Substitutions in a minibinder against a Pleurocapsa relaxase domain

Target, a relaxase/mobilization nuclease domain-containing protein from an unclassified Pleurocapsa: MIGKITTGSCFRGLVDYLLDSNKMPQIVDTNLAGGDRNTMTWELNTCASQRPSTKKPVKHISVGFAPNDGELNSETIEEIAIAIIGELGYDNNQYLVVRHDRVDPKHDRNHEHDHFHILINMINLEGKG

Starting binder, 63 residues: MARRRRRKRSRKAFRRRRAELKKILRKLAKFLEELIKENGDDDDDDLKLYKVIYKALLKLLSR

The predicted pose of the binder on its target:
């Protein structure tokens, strides 16, 4: 298991990265109402605009699994991701959880190992950071 | 918040799926526990994330 956590300023960039068709993205769970990258980005920016003094409202968590970590289905990834969000204290925040398959067009599915990503808007729905 | 849709199967199949999930979560939690012990006082952001994931897994296991 490998985990990374970063902050940033650009929701558009992260949404475009997460939903890039070349990464075979699967939306595991989200509380965003938008159905595409443009509407999702608009929702995130609109919520963050409630607290413009926060210059880096984007939080990105990436979790990768090794082959011997076991086989993880999307339901398991969802439970882990929601528990992480809660443990970080972001229960009232916008989020987007996306799974990427291992990027190798020649590999069979027995060697696909999942990375999942959590996008969190650190400005919560009440406009607090 | 982490409410999952229950599969429309027998109660036996549901209990088996939950037991399989807990096996995976225990394995990951054990890996993270050992990783955290080996790096104890490190002020690394990745270690802080692993501690968060570990606590999240323990919470799931207690359900």
């Amino acid at each position: 298991m490998i985990g990374k956590i970063t902050t940033g300023s650009c929701f558009r960039g992260l949404v475009d990265y997460l939903l890039d068709s070349n990464k075979m993205p699967q939306i595991v769970d989200t509380n965003l109402a938008g159905g595409d990258r443009n509407t999702m980005t608009w929702e995130l920016n609109t919520c963050a605009s409630q607290r413009p003094s926060t210059k880096k409202p984007v939080k990105h968590i990436s979790v990768g699994f090794a082959p011997n970590d076991g086989e993880l289905n999307s339901e398991t990834i969802e439970e882990i991701a929601i528990a992480i969000i809660g443990e970080l204290g972001y229960d009232n925040n916008q989020y987007l959880v996306v799974r990427h398959d291992r990027v190798d067009p020649k590999h069979d599915r027995n060697h696909e190992h999942d990375h999942f990503h959590i996008l969190i808007n650190m400005i919560n729905l009440e406009g607090k950071g | 918040m982490a409410r999952r849709r229950r599969r429309k199967r027998s109660r036996k199949a549901f209990r088996r799926r939950r037991a399989e999930l807990k096996k995976i979560l225990r394995k990951l939690a054990k890996f993270l526990e050992e990783l955290i012990k080996e790096n104890g006082d490190d002020d690394d952001d990745d270690l802080k994330l692993y501690k968060v994931i570990y606590k999240a897994l323990l919470k799931l296991l207690s359900r």

The site combined the target's N-terminal residues, Met1 to Ile5, a loop containing Leu72, and a helical surface where Ile80, Ala83 and Ile84 lay near Glu87. The binder met it with two helices, preceded by an arginine-rich loop. All structures and effects on binding described here were computed, not measured at the bench. Each mutant was compared with the reference, the best design up to that point. Residues belong to the binder unless assigned to the target.

1. Leucine in place of Arg4, alanine in place of Leu60 and lysine in place of Arg63 were predicted to be severely damaging. The mutant could not be placed reliably on the target. Neither arginine had held a steady contact, whereas Leu60, in the second helix, had rested against target Ile80 and Ala83. Shortening it probably removed useful hydrophobic surface.

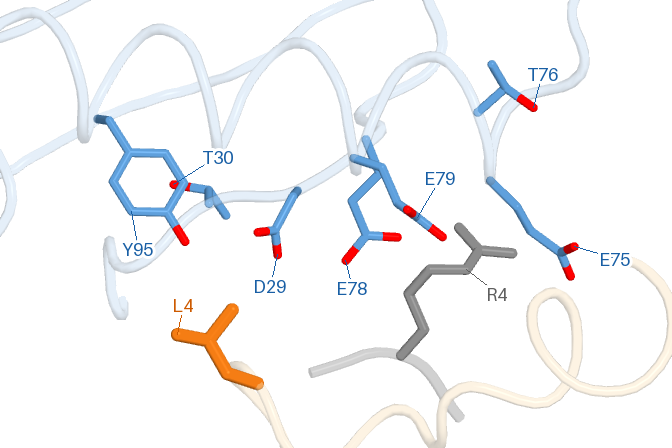
Leucine at position 4 near target Glu75, Glu78 and Glu79, with the mutant overlaid on the reference pose (old side chain gray, new one orange, target residues blue). Dashes in these pictures mark polar contacts in a single prediction; the discussion ignores those that don't recur across predictions.

2. With leucine in place of Ile53 and glutamine in place of Ala56, the binder was predicted to bind far more weakly. No dependable pose emerged. Ile53 had met target Met1 and Ile84, and Ala56 target Ala83 and Ile84. This nonpolar patch may have rejected the differently branched leucine, the longer polar glutamine, or both.

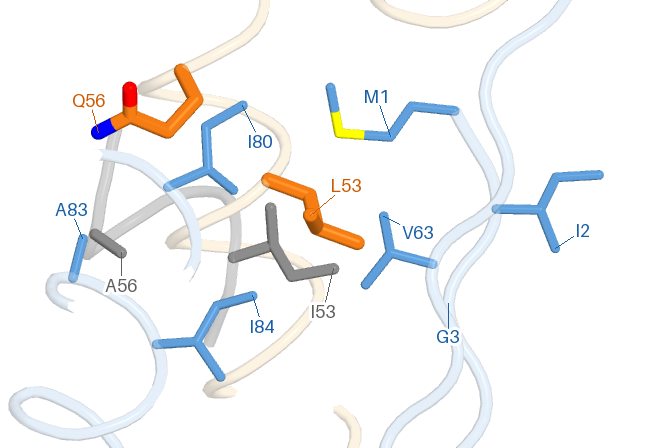
Leu53 and Gln56 near target Met1, Ala83 and Ile84.

3. Valine in place of Ala2, isoleucine in place of Leu32 and alanine in place of Lys55 were predicted to be damaging. Position 2 stayed out of contact, and Ala55 still reached target Glu87. Ile32, however, lost leucine's contact with target Met1, while Tyr50 and Ile53 let go of target Ile2 and Met1, respectively. Packing around the target's N-terminus had apparently loosened.

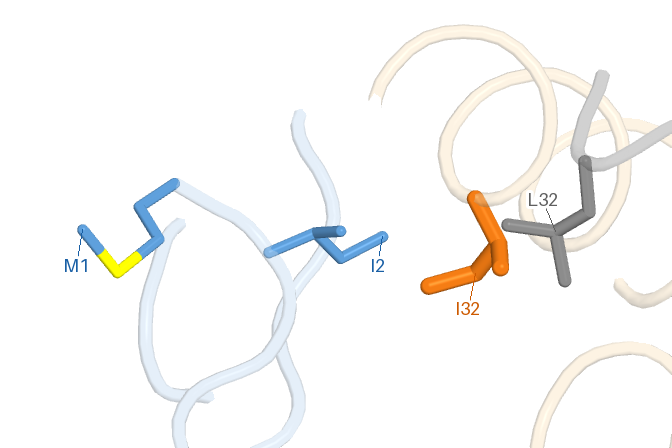
Isoleucine at position 32 beside target Met1 and Ile2.

4. Asparagine in place of Arg4 and glutamate in place of Leu49 gave a mutant predicted to bind much more weakly. Its position on the target was uncertain. Arg4 had lacked a steady partner, but Leu49 had nestled among target Gly3, Lys4, Ile5 and Ile61. Burying a carboxylate there would probably be costly, even near a lysine.

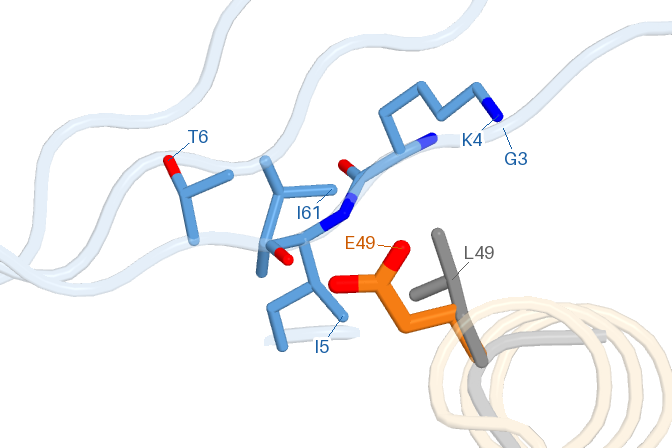
Glutamate at position 49, overlaid on the reference pose, among target Gly3, Lys4, Ile5 and Ile61.

5. Arginine in place of Leu28 and aspartate in place of Leu60 were predicted to be highly damaging. No credible complex was obtained. Leu28, in the first helix, had touched target Met1, Phe65 and Asp69. Arginine may have been too bulky there, and aspartate seemed a poor match for target Ile80 and Ala83, but the effects could not be separated.

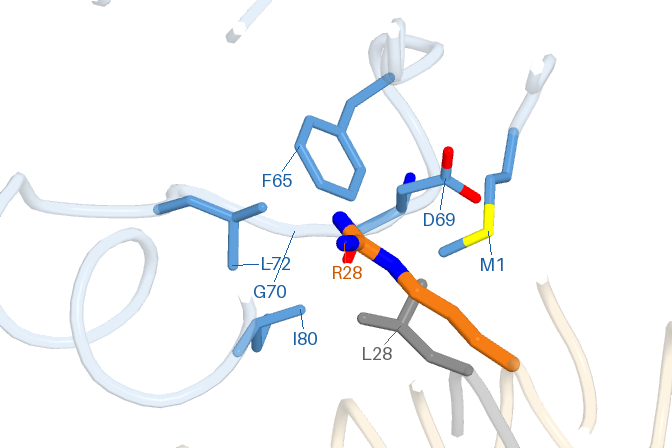
Arginine at position 28, overlaid on the reference pose, near target Met1, Phe65 and Asp69.

6. A mutant with methionine in place of Leu21 and aspartate in place of both Leu32 and Tyr50 was predicted to bind far more weakly. It found no reliable pose. Leu21 had touched target Thr76, and Leu32 target Met1. Tyr50 had covered target Ile2 and Gly3, hydrogen bonding to the latter's backbone. Short, charged aspartates were unlikely to replace that nonpolar cover.

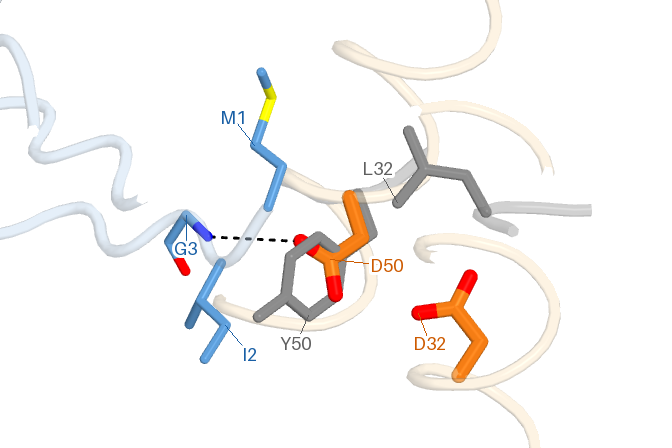
Asp32 and Asp50 near target Met1, Ile2 and Gly3.

7. Phenylalanine in place of Leu21, valine in place of Ile24 and leucine in place of Lys27 were predicted to be damaging. Phe21 kept target Thr76 and added Glu79, but the smaller Val24 only grazed target Leu72. Leu27 lost lysine's faint contacts with target Asn68 and Asp69. These losses may have outweighed the ring's extra reach.

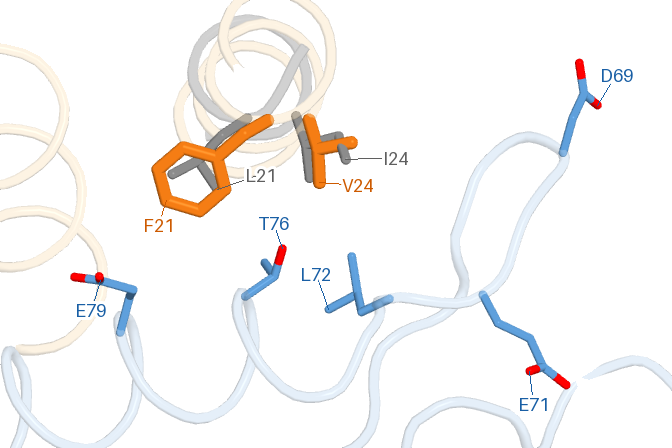
Phe21 and Val24 near target Leu72, Thr76 and Glu79.

8. Phenylalanine in place of Arg17 and glutamate in place of Leu28 were predicted to be strongly advantageous. Arg17, just before the first helix, had lacked a steady contact; the new ring lay against target Thr76 and Glu79. Glu28 gave up leucine's contacts with target Phe65 and Asp69, but still touched target Met1 and hydrogen bonded to the backbone of target Met1 and Ala66. The binder shifted, bringing Glu20 onto target Leu72 and Asn73, while Leu21 left target Thr76 and Leu25 left target Ile80. Both the added packing and the hydrogen bonds plausibly helped. This mutant became the reference.

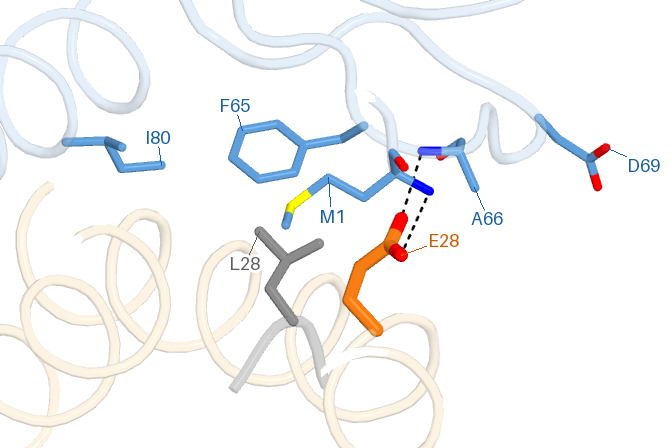
Glutamate at position 28 near target Met1, Phe65, Ala66 and Asp69.

9. With glutamate in place of Arg7, leucine in place of Arg9 and arginine in place of Lys23, much weaker binding was predicted. Position 7 had no steady partner before or after. Arg9's salt bridge to target Glu79 vanished, as did Lys23's light touch on target Asn68, and a shift in pose took Glu20 off target Leu72 and Asn73. Less positive charge probably suited this acidic surface poorly.

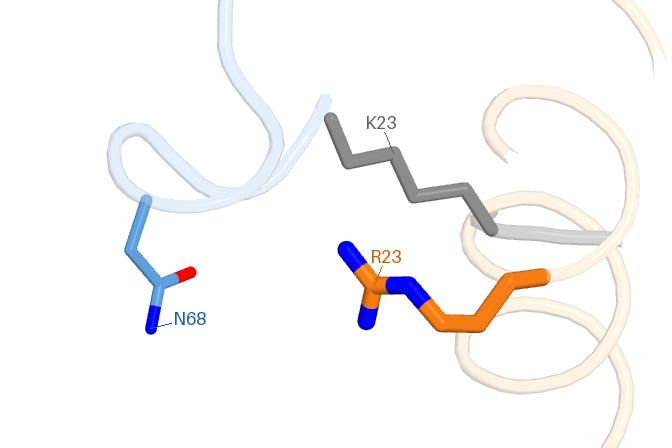
Arginine at position 23 near target Asn68.

10. Valine in place of Arg3 and methionine in place of Arg7 were predicted to be damaging. Neither loop position held the target steadily in either design, and the only loss was Glu20's packing against target Asn73. The contacts explained little, though weaker long-range attraction was possible.

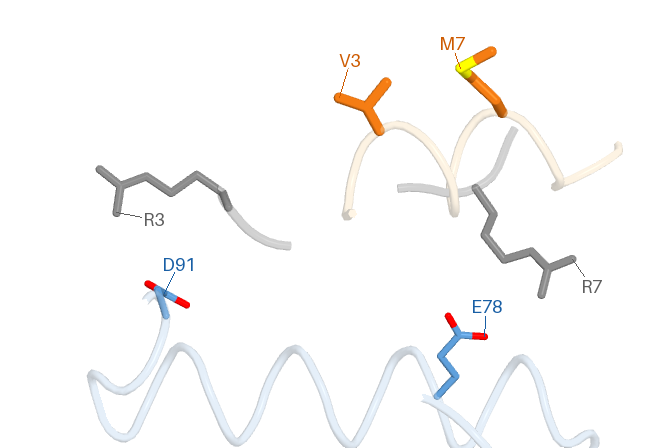
Val3 and Met7 with target Glu78 and Asp91.

11. The binder with methionine in place of Arg7 and proline in place of Arg18 was predicted to bind more weakly. Neither position had a steady contact before or after, yet the pose moved. Ile24 and Lys27 gained target Asp69, but Glu20 lost target Leu72 and Asn73, and Glu28 came close to the like-charged target Asp69. Proline may have disturbed the backbone leading into the first helix.

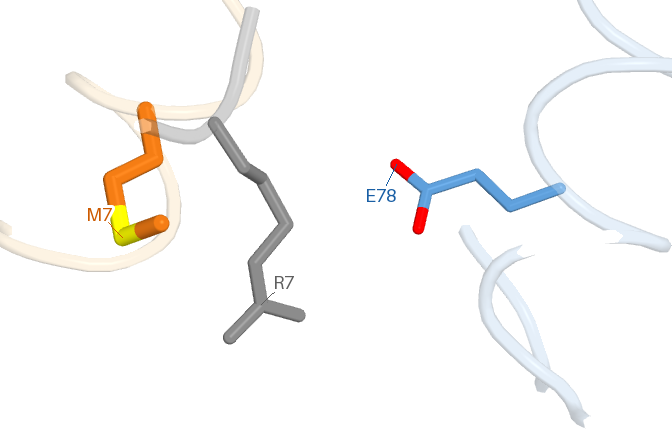
Methionine at position 7 near target Glu78.

12. Threonine in place of Arg4, asparagine in place of Arg16 and serine in place of Lys27 were predicted to be very damaging. Arg16 had leaned on target Asn73, and Lys27 had hydrogen bonded to the backbone of target Pro67; their shorter replacements did neither. Position 4 remained unengaged. Glu20 lost hydrogen bonds to target Asn73 and Thr76, and Glu28 approached target Asp69, a likely repulsion with no lysine to offset it.

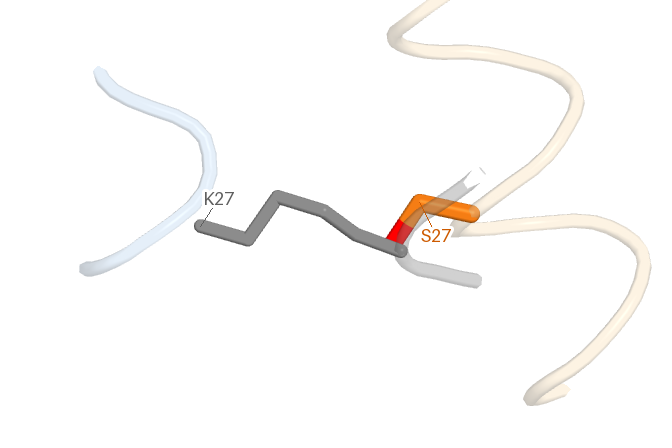
Serine at position 27, with the old binder overlaid on the new pose and no target residue close enough to draw.

13. For isoleucine in place of Lys27 and methionine in place of Leu49, the prediction was far weaker binding. The complex could not be modelled with confidence. Isoleucine could not supply lysine's hydrogen bond to target Pro67, and flexible methionine may have fitted less well than leucine against target Ile5 and Ile61. Either could have been responsible.

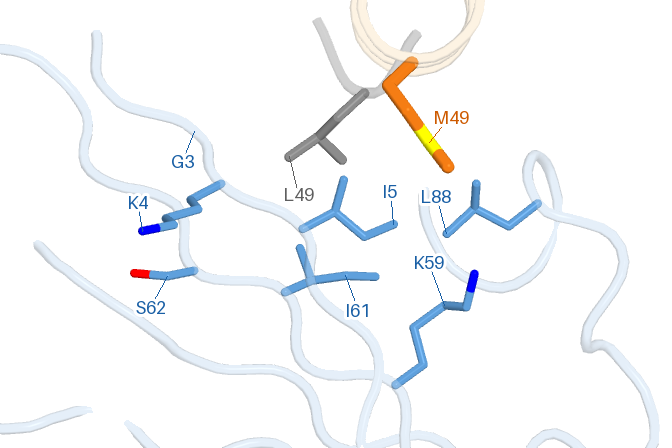
Methionine at position 49, overlaid on the reference pose, near target Gly3, Lys4, Ile5 and Ile61.

14. Histidine in place of Arg4, tryptophan in place of Asp46 and isoleucine in place of Leu57 were predicted to be severely damaging. Asp46 had touched target Lys4 and hydrogen bonded to the backbone of target Ile5; tryptophan, like His4, made no steady contact. Ile57 left target Ile80 and merely brushed target Met1. The binder shifted and Phe17 lost target Thr76 and Glu79, suggesting that a poorer fit of the second helix had spread across the interface.

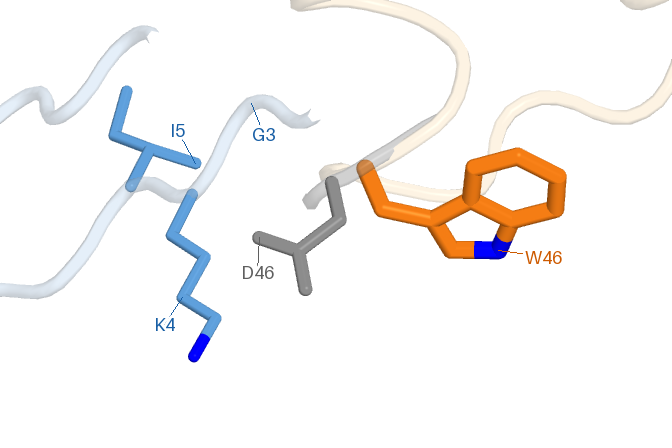
Tryptophan at position 46 near target Gly3, Lys4 and Ile5.

15. With aspartate in place of Leu21, asparagine in place of Glu28 and glutamate in place of Asp45, the binder was predicted to bind more tightly. Leu21 had been touching target Ile80. In a shifted pose, Asp21 met target Leu72 and hydrogen bonded to target Thr76 and the backbone of target Asn73, apparently taking over from Glu20, which withdrew. Asn28 traded glutamate's backbone bonds for a hydrogen bond to target Asp69 and contacted target Met1 and Phe65; a neutral amide probably suited this acidic neighbor better. Ile24 gained target Asp69 and Gly70, while position 45 still only skimmed target Ile5. All three substitutions passed into the new reference.

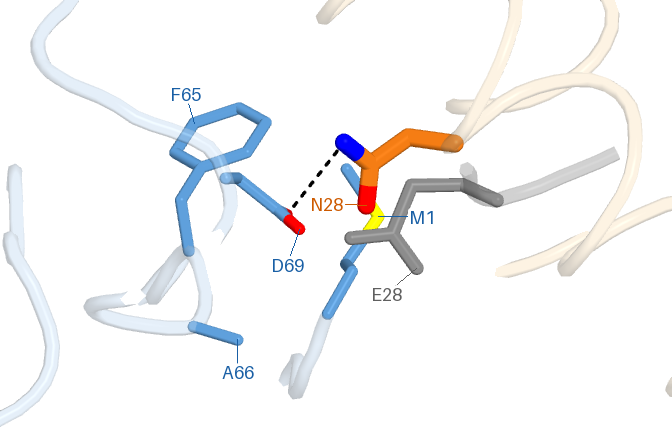
Asparagine at position 28 near target Met1, Phe65, Ala66 and Asp69.

16. Glutamine in place of Lys48, leucine in place of Lys59 and isoleucine in place of Leu60 were predicted to be tolerated, with little net change. Position 48 stayed out of contact. Leu59 forfeited the salt bridge to target Glu87, and Ile60 lost target Ala83 but kept target Glu79 and Ile80. A large aliphatic group at 60 seemed sufficient. The reference was retained.

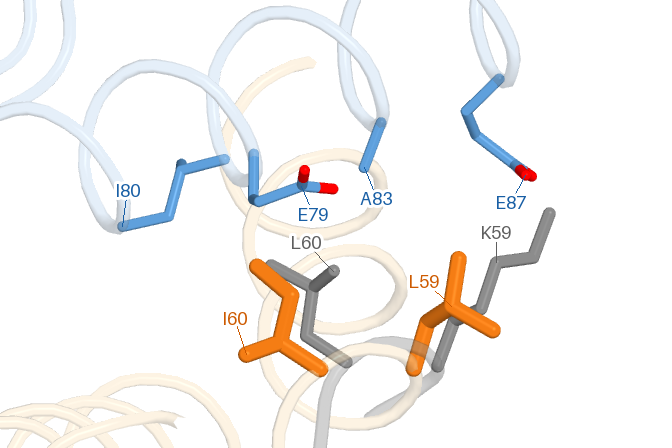
Leu59 and Ile60 near target Glu79, Ile80, Ala83 and Glu87.

17. Methionine in place of Arg7 and valine in place of Arg15 were predicted to leave binding about the same. Neither arginine had a steady partner in this reference, which may explain the tolerance. Met7 found none either, and Val15 only brushed target Glu75 and Glu79. Neither substitution was kept.

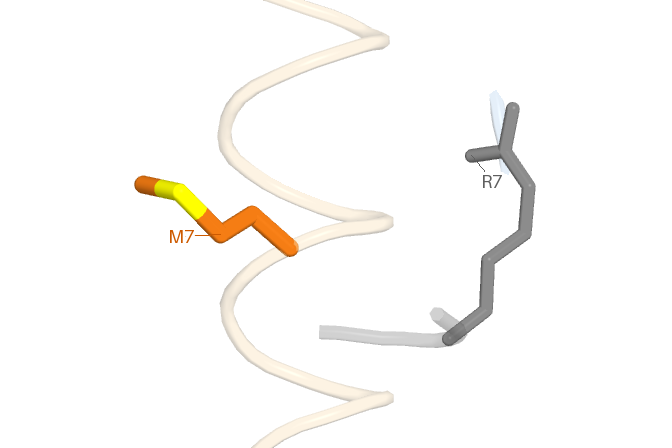
Methionine at position 7, with the old binder overlaid on the new pose and no target residue close enough to draw.

The best design was mutant 15, which differed from the start by Phe17, Asp21, Asn28 and Glu45. It had a confidently modelled interface and was predicted to bind far more tightly than the starting binder.

Final binder: MARRRRRKRSRKAFRRFRAEDKKILRKNAKFLEELIKENGDDDDEDLKLYKVIYKALLKLLSR

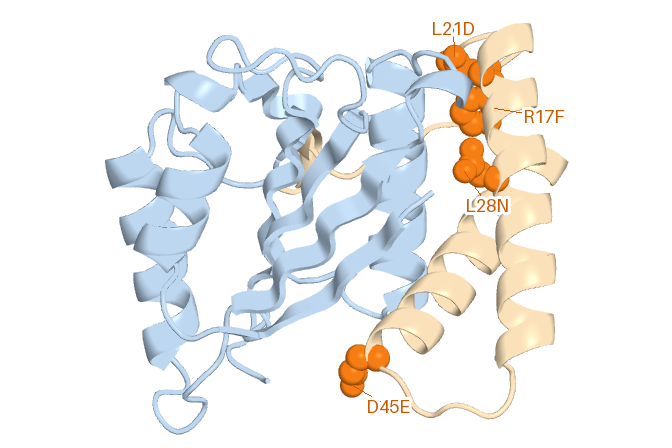
The final complex, with the target pale blue, the binder pale orange and side chains differing from the start as orange spheres.

Because substitutions always came in groups, preferences at single positions remained inferences. The predictions favored a largely hydrophobic second helix: Leu49 against target Ile5 and Ile61, Tyr50 over target Ile2 and Gly3, Ile53 and a small Ala56 against target Ile84, and Leu57 with leucine or isoleucine at 60 against target Ile80. Asp46 paired with target Lys4 at the edge.

Along the first helix and its preceding loop, they favored mixed chemistry. Phe17 lay against target Thr76 and Glu79, Ile24 against target Leu72, and Leu32 against target Met1. Short hydrogen-bonding side chains fitted between them, Asp21 at target Asn73 and Thr76 and Asn28 at target Asp69, which also formed a salt bridge with Lys27. Arg6 and Arg63 bridged to target Glu79, and Arg4 touched target Asn31.

The predictions argued against acidic residues at 32, 49, 50 or 60, a larger polar residue at 56, and replacing Lys27 or Asp46. Even conservative swaps at 32, 49, 53 and 57 appeared only in mutants predicted to bind more weakly. So did most removals of arginine from the N-terminal loop, although Arg17 gave way to phenylalanine and Arg7 and Arg15 appeared dispensable in the final design.